The binder covered a face of a bacterial JAB domain-containing protein where an exposed, highly charged loop runs beside helices bearing both polar and nonpolar side chains. Because the structures and binding effects described here are model predictions, experiments might show something different.

Target sequence: MNILNNHVKQKIKEHSLNETPRECCGLILDIGGEIEVLRCKNVAKDNKKNFRIDEIDYLNASKRGSIKAYYHSHPHDEVGRFSGADAQVSRAQNIPLIMYSIFHDNFYQLDHE

Starting design, a 64-residue minibinder: QLPKAFTLVVPGPGGDDPSDAFVIVVMFADDATDEDVREVLEEILEEYPDHPPVREAIEEFLNQ

Predicted structure:
Amino acid sequence: MNILNNHVKQKIKEHSLNETPRECCGLILDIGGEIEVLRCKNVAKDNKKNFRIDEIDYLNASKRGSIKAYYHSHPHDEVGRFSGADAQVSRAQNIPLIMYSIFHDNFYQLDHE
Amino acid sequence: QLPKAFTLVVPGPGGDDPSDAFVIVVMFADDATDEDVREVLEEILEEYPDHPPVREAIEEFLNQ
Repeated sequence: MNILNNHVKQKIKEHSLNETPRECCGLILDIGGEIEVLRCKNVAKDNKKNFRIDEIDYLNASKRGSIKAYYHSHPHDEVGRFSGADAQVSRAQNIPLIMYSIFHDNFYQLDHE
Repeated sequence: QLPKAFTLVVPGPGGDDPSDAFVIVVMFADDATDEDVREVLEEILEEYPDHPPVREAIEEFLNQ
């Protein structure tokens, strides 16, 4: 299933641009067979370089549907790359991680299969 | 070096309903230093001061 369809991309772009220069973050859910993008608050102290999903937003999202992916943005001109540490996030190993690079206008996806 | 991501499932009040669990998800920049990572995790400890599972997970993470 391609969770990164055009509707999802557009919503992530809008969220990312609204939050710049901060990183945005959020979740992609399956709610009753519909893919939904849910914006979350990025509560990281240095939210221009890091993200931390507001735990209450995460909890509320998990009650609404099945979490299919995390997403976040890179608002700076760094090349968007996932680190080896991204794989180590994966105690929740079946949840893809999506990054949107504002500078490159491009999406990157790390799958955990 | 410390990993650049931290996740933890935090049990909710009562601890017997998995749907009440919080998930802490933190991702750091590729160029974050160990000090940057420690500062964020210490902030999380201050936010959850009486949560042994949070403290234990962070201590284990920091002692890698």

At the start, the binder's second strand lay along that loop, with binder Val25 and Met27 forming backbone hydrogen bonds to target Ile53 and Phe51, respectively. Every replacement below was made in the binder.

## Round 1: positions 24 and 28

According to the prediction, Ile24 to Gln with Phe28 to Tyr made the binder worse at holding the target. Ile24, in the second strand, had rested against target Glu55, while loop residue Phe28 only grazed target Lys49 and Asn50. The variant could not be placed reliably, so the effect of either more polar side chain stayed unclear. Neither was kept.

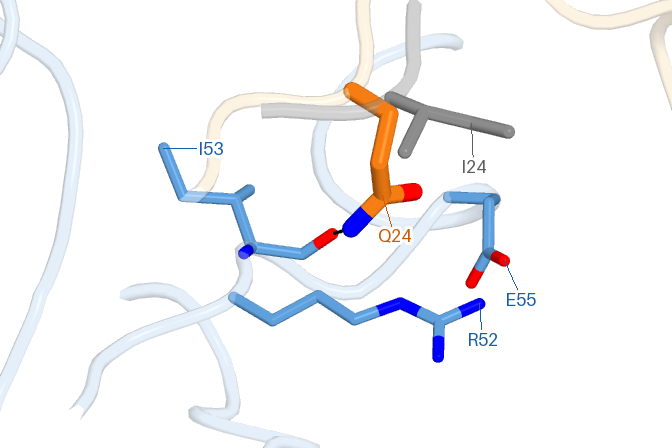
Ile24 to Gln near target Arg52, Ile53 and Glu55, with the old side chain gray, the new one orange and target residues blue. Each close-up shows one of several predicted models, with close polar atoms joined by dashes; some don't hold up in repeat predictions, and the text doesn't count them.

## Round 2: positions 4, 23 and 30

As for Lys4 to Met, Val23 to Leu and Asp30 to Trp, the binder was predicted to end up binding worse. Lys4 had touched target Ala85, strand residue Val23 had met target Tyr58, and Asp30 had skimmed target Ser83. No dependable binding arrangement emerged to explain the loss, and the set was dropped.

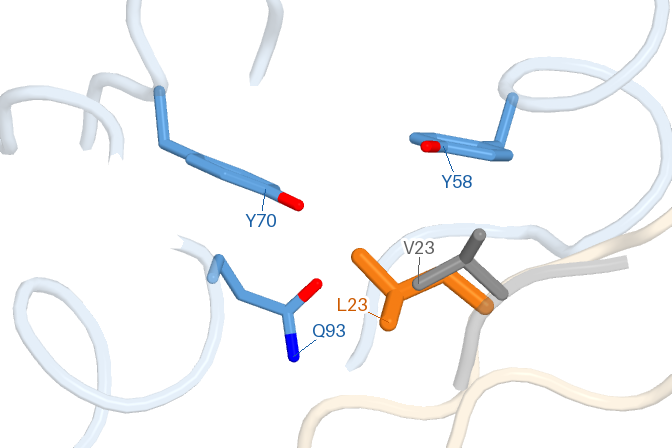
Val23 to Leu near target Tyr58, Tyr70 and Gln93.

## Round 3: positions 26, 47 and 48

With Val26 to Ile, Glu47 to Arg and Tyr48 to Trp, predicted affinity was roughly maintained. Binder Glu47, in the first helix, had paired with target Arg52 while sitting near the like charge of Glu55. Arginine reversed this, pairing with target Asp54 and Glu55 but facing Arg52, which may have been an even trade. Ile26 still touched Arg52, and Trp48 lay against target Glu55 and Ile56. None was retained.

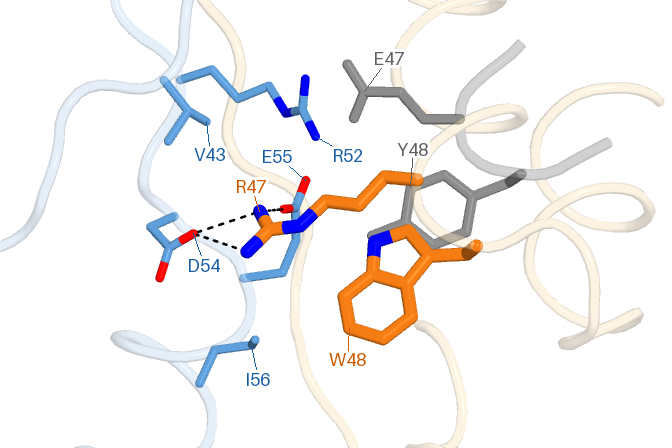
Glu47 to Arg and Tyr48 to Trp near target Arg52, Asp54, Glu55 and Ile56.

## Round 4: positions 5 and 23

Put simply, Ala5 to Ile with Val23 to Ile was expected to make the binder stick less tightly. Ala5, in the first strand, had lain just within reach of target Ala85 and Val89, and Val23 against target Tyr58. Added bulk may have crowded either site, but the variant's placement was too uncertain to tell. Both were discarded.

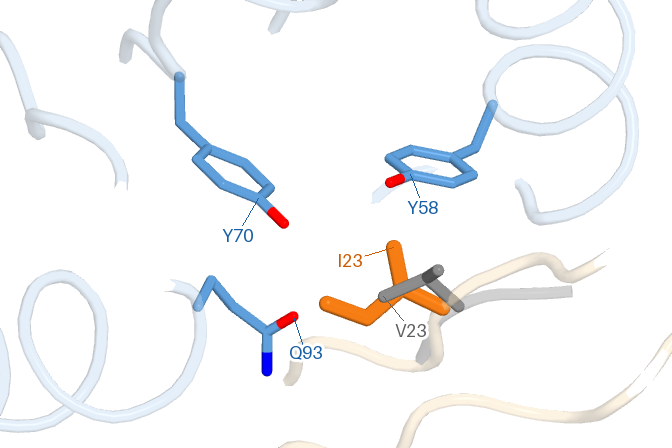
Val23 to Ile near target Tyr58, Tyr70 and Gln93.

## Round 5: position 17

Relative to the best design so far, Asp17 to Ser gave about an equivalent binder in the prediction. Neither side chain at this loop position made lasting contact with the target. Binder Ala29 gained a backbone hydrogen bond to target Lys49 without evident benefit, and Asp17 stayed.

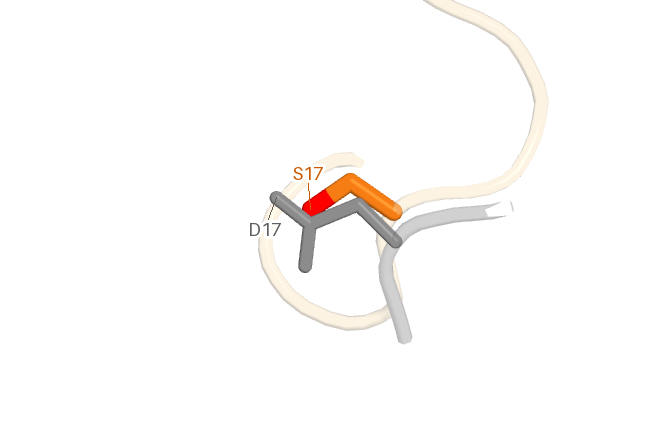
Asp17 to Ser, with no target residue close enough to draw.

## Round 6: positions 24, 27 and 28

Swapping in Ile24 to Gln, Met27 to Ile and Phe28 to Gln left a weaker predicted binder. Met27 had reached from the second strand to target Phe51, Asp86, Val89 and Leu97, which a shorter, branched side chain might do poorly. However, Gln24 had also featured in round 1, and again no trustworthy complex was obtained. The starting design remained in place.

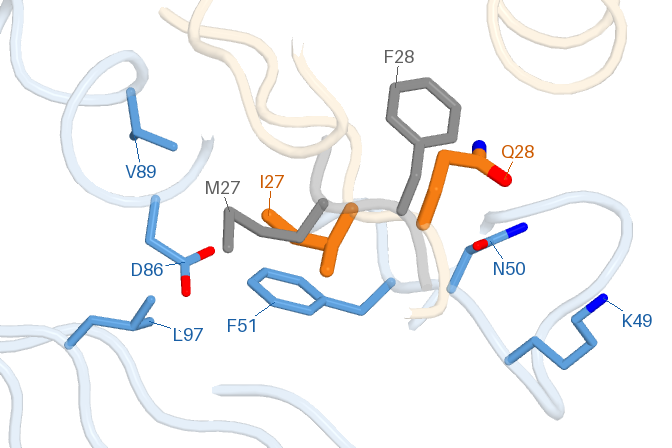
Met27 to Ile and Phe28 to Gln, laid onto the earlier design's pose, near target Lys49, Asn50, Phe51, Asp86, Val89 and Leu97.

## Round 7: position 23

According to the prediction, Val23 to Thr made the binder better at holding the target, and it was carried forward. Threonine kept the contact with target Tyr58, while binder Tyr48 gained a hydrogen bond to target Glu55 and Phe28 settled against target Asn50. Threonine matches valine's shape but carries a hydroxyl, so this site may suit a small, partly polar residue.

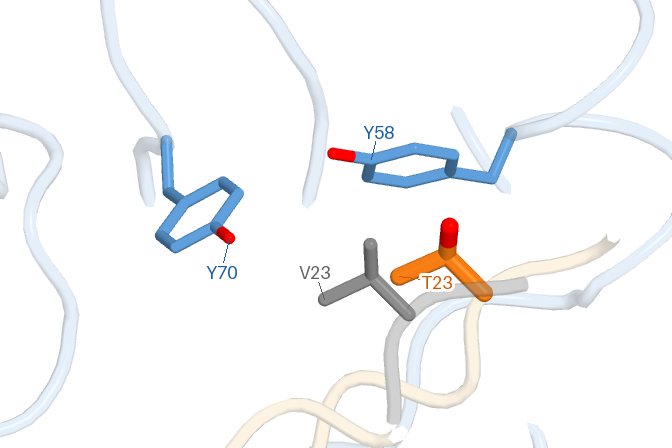
Val23 to Thr near target Tyr58 and Tyr70.

## Round 8: positions 19, 21 and 25

As for Ser19 to Asp, Ala21 to Ser and Val25 to Leu, modelled binding ended up about as good as before. Leu25 kept the backbone bond to target Ile53 and the contact with Tyr70, but traded side-chain contact with Ile53 and Tyr58 for Phe51, Val89 and Gln93, apparently an even exchange. Asp19 had no stable partner, and Ser21 only brushed target Leu59. These were not adopted.

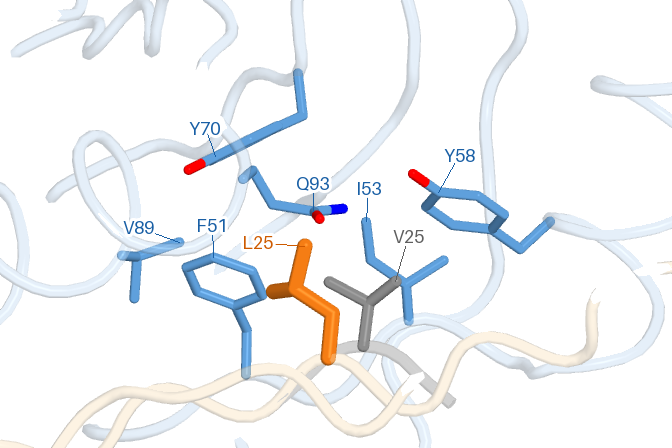
Val25 to Leu among target Phe51, Ile53, Tyr58, Tyr70, Val89 and Gln93.

## Round 9: positions 7, 26 and 27

With Thr7 to Val, Val26 to Leu and Met27 to Ala, predicted affinity increased, and all three were kept. In the first strand, Thr7 had touched target Gln93; valine also reached Val89 and Ala92, a plausible match of nonpolar surfaces. Leu26 stayed on target Arg52. Ala27 kept its backbone bond to target Phe51 and met Ala85, giving up Val89 and Leu97. The credit could not be divided among them.

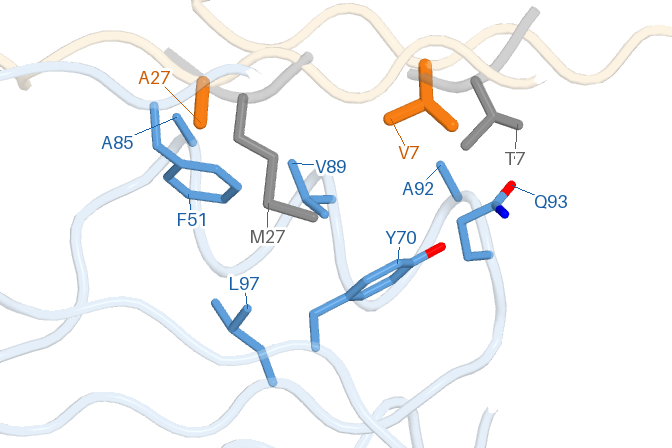
Met27 to Ala and Thr7 to Val near target Phe51, Ala85, Val89, Ala92, Gln93 and Leu97.

## Round 10: positions 29, 39 and 43

Put simply, Ala29 to Asn, Glu39 to Met and Glu43 to Arg were predicted to make the binder stick far less tightly. Both glutamates, on the first helix, had formed salt bridges with target Lys45, and Ala29 had nestled against target Lys49 and Asn50. The variant had no credible placement, but removing those acids and adding a positive charge near Lys45 was a likely cause. The set was rejected.

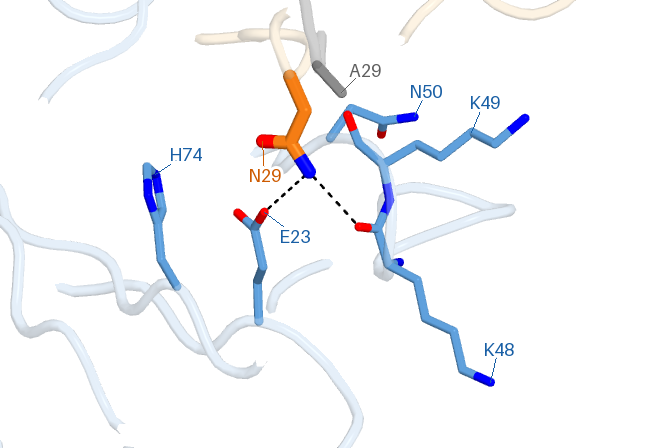
Ala29 to Asn near target Glu23, Lys48, Lys49, Asn50 and His74.

## Round 11: positions 1 and 32

Relative to the best design so far, Gln1 to Asn with Ala32 to Ser gave a poorer predicted binder, and both were dropped. Neither original loop residue had engaged the target, and Ser32 only grazed target Asn50. The contacts did not explain the decline.

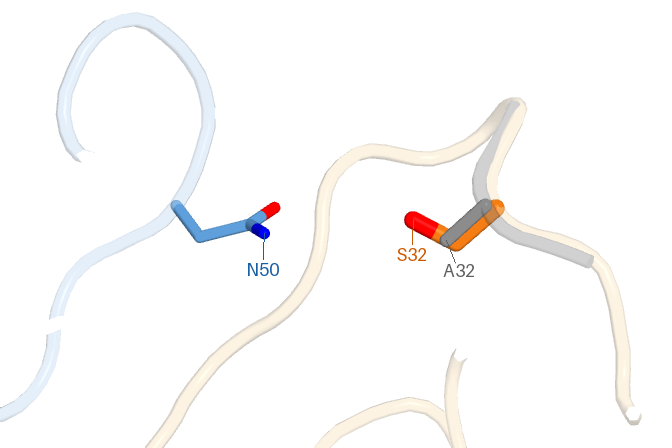
Ala32 to Ser near target Asn50.

## Round 12: positions 18, 44 and 48

Swapping in Pro18 to Glu, Ile44 to Met and Tyr48 to Glu left the binder weaker in the model, so none was kept. Glu48 lost tyrosine's hydrogen bond to target Glu55, an acid that would tend to repel it. Met44 still touched target Arg52, and Glu18 found no partner. The salt bridges from binder Glu39 to target Lys45 and binder Glu47 to target Arg52 also disappeared.

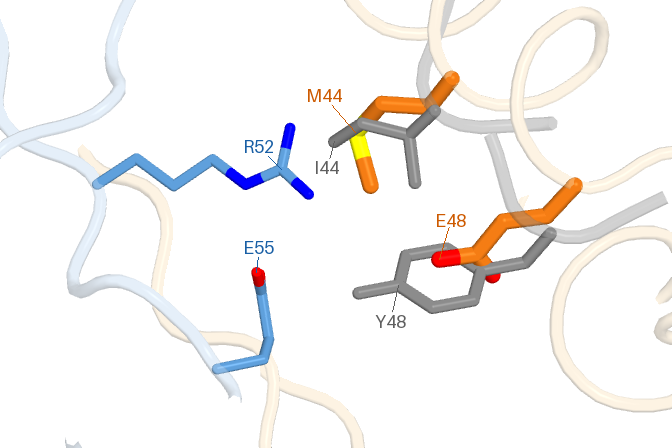
Tyr48 to Glu and Ile44 to Met near target Arg52 and Glu55.

## Round 13: position 21

According to the prediction, Ala21 to Arg made the binder better at holding the target, and it was retained. Like alanine, this second-strand arginine made only glancing contact with target Leu59. The neighboring binder Asp20 gained a salt bridge with target Lys63, so the benefit may have been indirect.

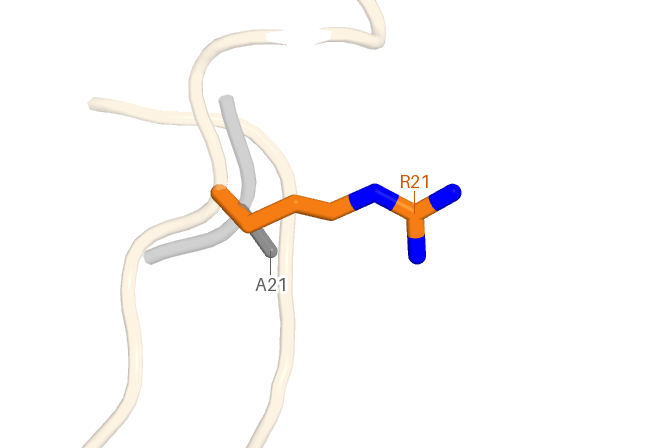
Ala21 to Arg, with no target residue near enough to be shown.

## Round 14: position 5

As for Ala5 to Arg, the binder ended up with far worse predicted binding. Alanine had by now fitted against target Ala85 and Gln88, with a backbone hydrogen bond to the latter. Arginine paired with target Asp86 but lost Gln88, while binder Val7 lost target Val89 and Ala92, and binder Val25 lost Val89. The long side chain probably pushed the strands off this helix. Ala5 stayed.

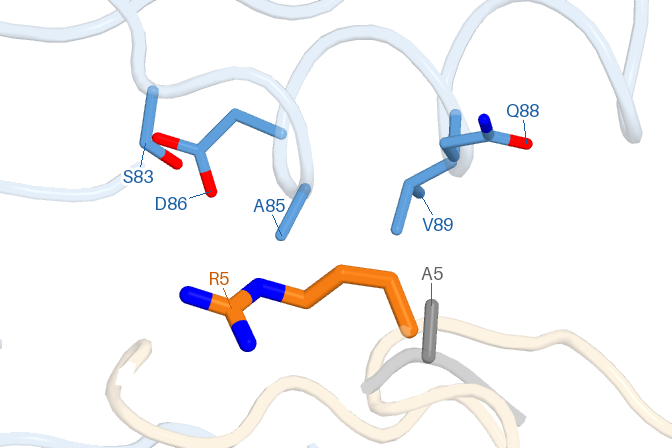
Ala5 to Arg near target Ser83, Ala85, Asp86, Gln88 and Val89.

## Round 15: positions 26, 39 and 63

With Leu26 to Val, Glu39 to Asp and Asn63 to Ala, computed affinity decreased. Val26 still touched target Arg52, and binder position 63 remained away from the interface. Asp39 lost the salt bridge to target Lys45, suggesting that glutamate's reach mattered as well as its charge. All three were set aside.

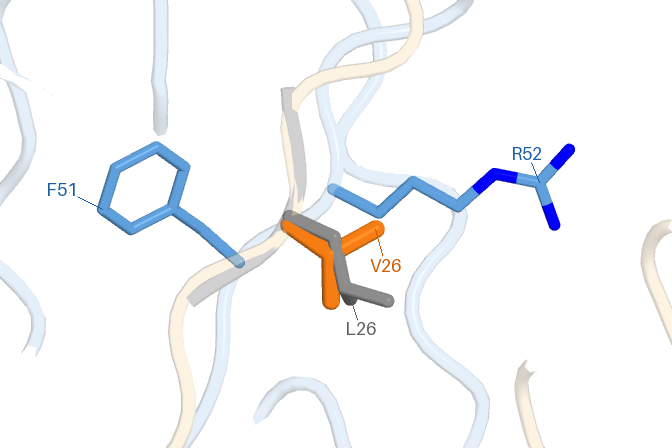
Leu26 to Val near target Phe51 and Arg52.

## Round 16: positions 12, 29 and 36

Put simply, Gly12 to Ala, Ala29 to Ser and Asp36 to Glu were predicted to make the binder stick more tightly, and they were carried forward. On the first helix, Glu36 formed a salt bridge with target Lys49 that the shorter aspartate had lacked, a possible source of the gain. Ser29 preserved alanine's contacts with target Lys49 and Asn50, and Ala12 stayed clear of the target.

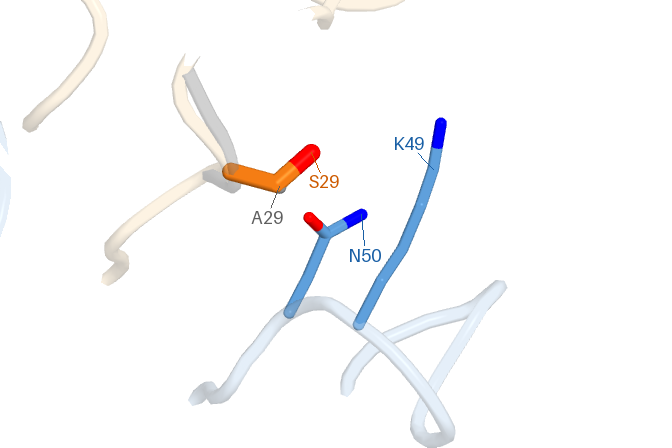
Ala29 to Ser beside target Lys49 and Asn50.

## Round 17: positions 23 and 27

Relative to the best design so far, Thr23 to Ile with Ala27 to Val gave a poorer predicted binder, and neither was kept. Ile23 still met target Tyr58, and Val27 added contact with target Val89. However, binder Val25 lost Tyr58, and binder Asp30 lost its hydrogen bond to the backbone of target Gly84. Extra bulk may have shifted the strand, consistent with rounds 2 and 4.

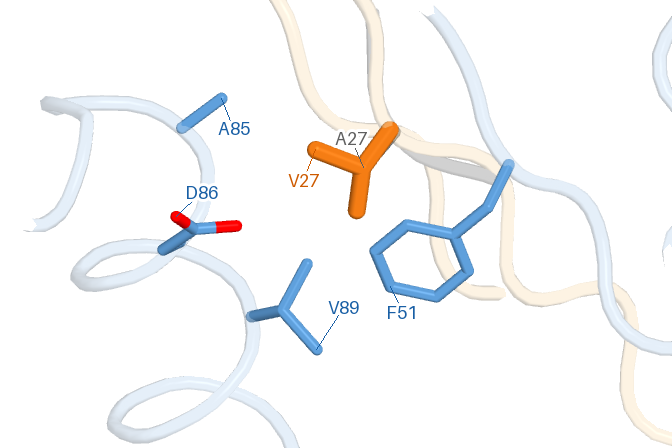
Ala27 to Val near target Phe51, Ala85, Asp86 and Val89.

## Round 18: positions 22 and 27

Swapping in Phe22 to Ile and Ala27 to Arg left a stronger predicted binder, and both were adopted. Ile22 rested on target Glu55 as phenylalanine had. Arg27 kept the backbone pairing with target Phe51, lay along Ala85 and Val89, formed salt bridges with Glu23 and Asp86, and hydrogen-bonded to His74 and the Lys49 backbone. Its long stem and charged tip appeared to suit this acidic pocket, although binder Val25 and Asp30 lost some contacts.

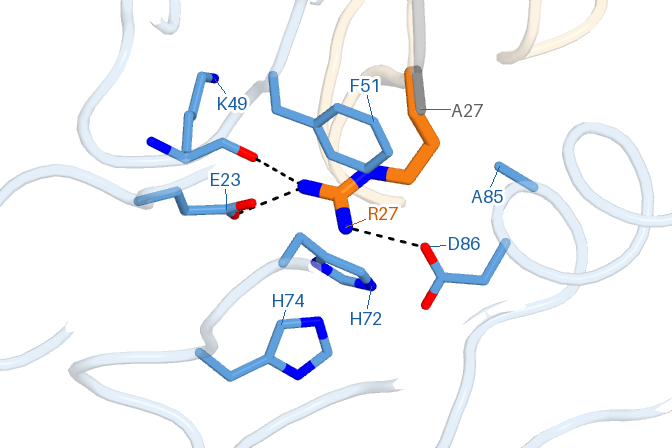
Ala27 to Arg among target Glu23, Lys49, Phe51, His72, His74, Ala85 and Asp86.

## Round 19: positions 27, 29 and 58

According to the prediction, Arg27 to Ala, Ser29 to Asn and Ile58 to Val made the binder worse at holding the target. Ala27 gave up arginine's salt bridges and added hydrogen bonds, whereas Asn29 kept serine's contacts and binder Val58 lay away from the target. This pointed to the arginine's importance without isolating it. The replacements were dropped.

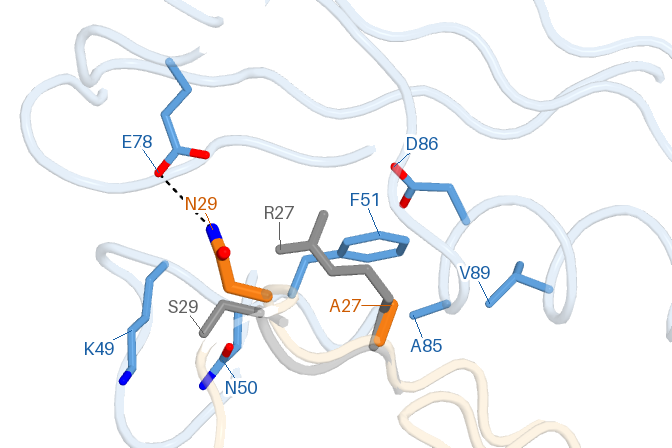
Arg27 to Ala and Ser29 to Asn near target Lys49, Asn50, Phe51, Ala85, Asp86 and Val89.

## The final design

The best design overall came from round 18. It was predicted to bind far better than the start, with a confidently modelled interface.

Final sequence: QLPKAFVLVVPAPGGDDPSDRITIVLRFSDDATDEEVREVLEEILEEYPDHPPVREAIEEFLNQ

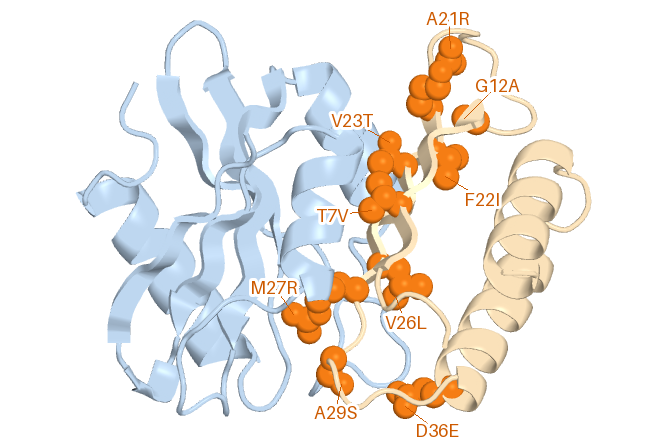
The whole final complex, with the target pale blue, the binder pale orange and side chains that differ from the start as orange spheres.

The predictions favored a binder strand paired with the backbone of target Phe51 and Ile53. Along it, they favored threonine at 23 against target Tyr58, nonpolar residues at 24 to 26, and arginine at 27 reaching target Glu23 and Asp86. On the first strand, alanine at 5 and valine at 7 suited the target helix bearing Ala85, Val89 and Ala92.

Around this core, the favored design set acids against the target's basic residues: Asp20 at Lys63, Asp31 and Glu36 at Lys49, Glu39 and Glu43 at Lys45, and Glu47 at Arg52. Binder Tyr48 supplied a hydrogen bond to target Glu55.

The clearest thing to avoid was arginine at binder position 5, despite its salt bridge. With less certainty, since these came in combinations, the predictions also disfavored larger nonpolar residues at 23, glutamine at 24, an acid at 48, and shortening or removing the glutamates facing target Lys45.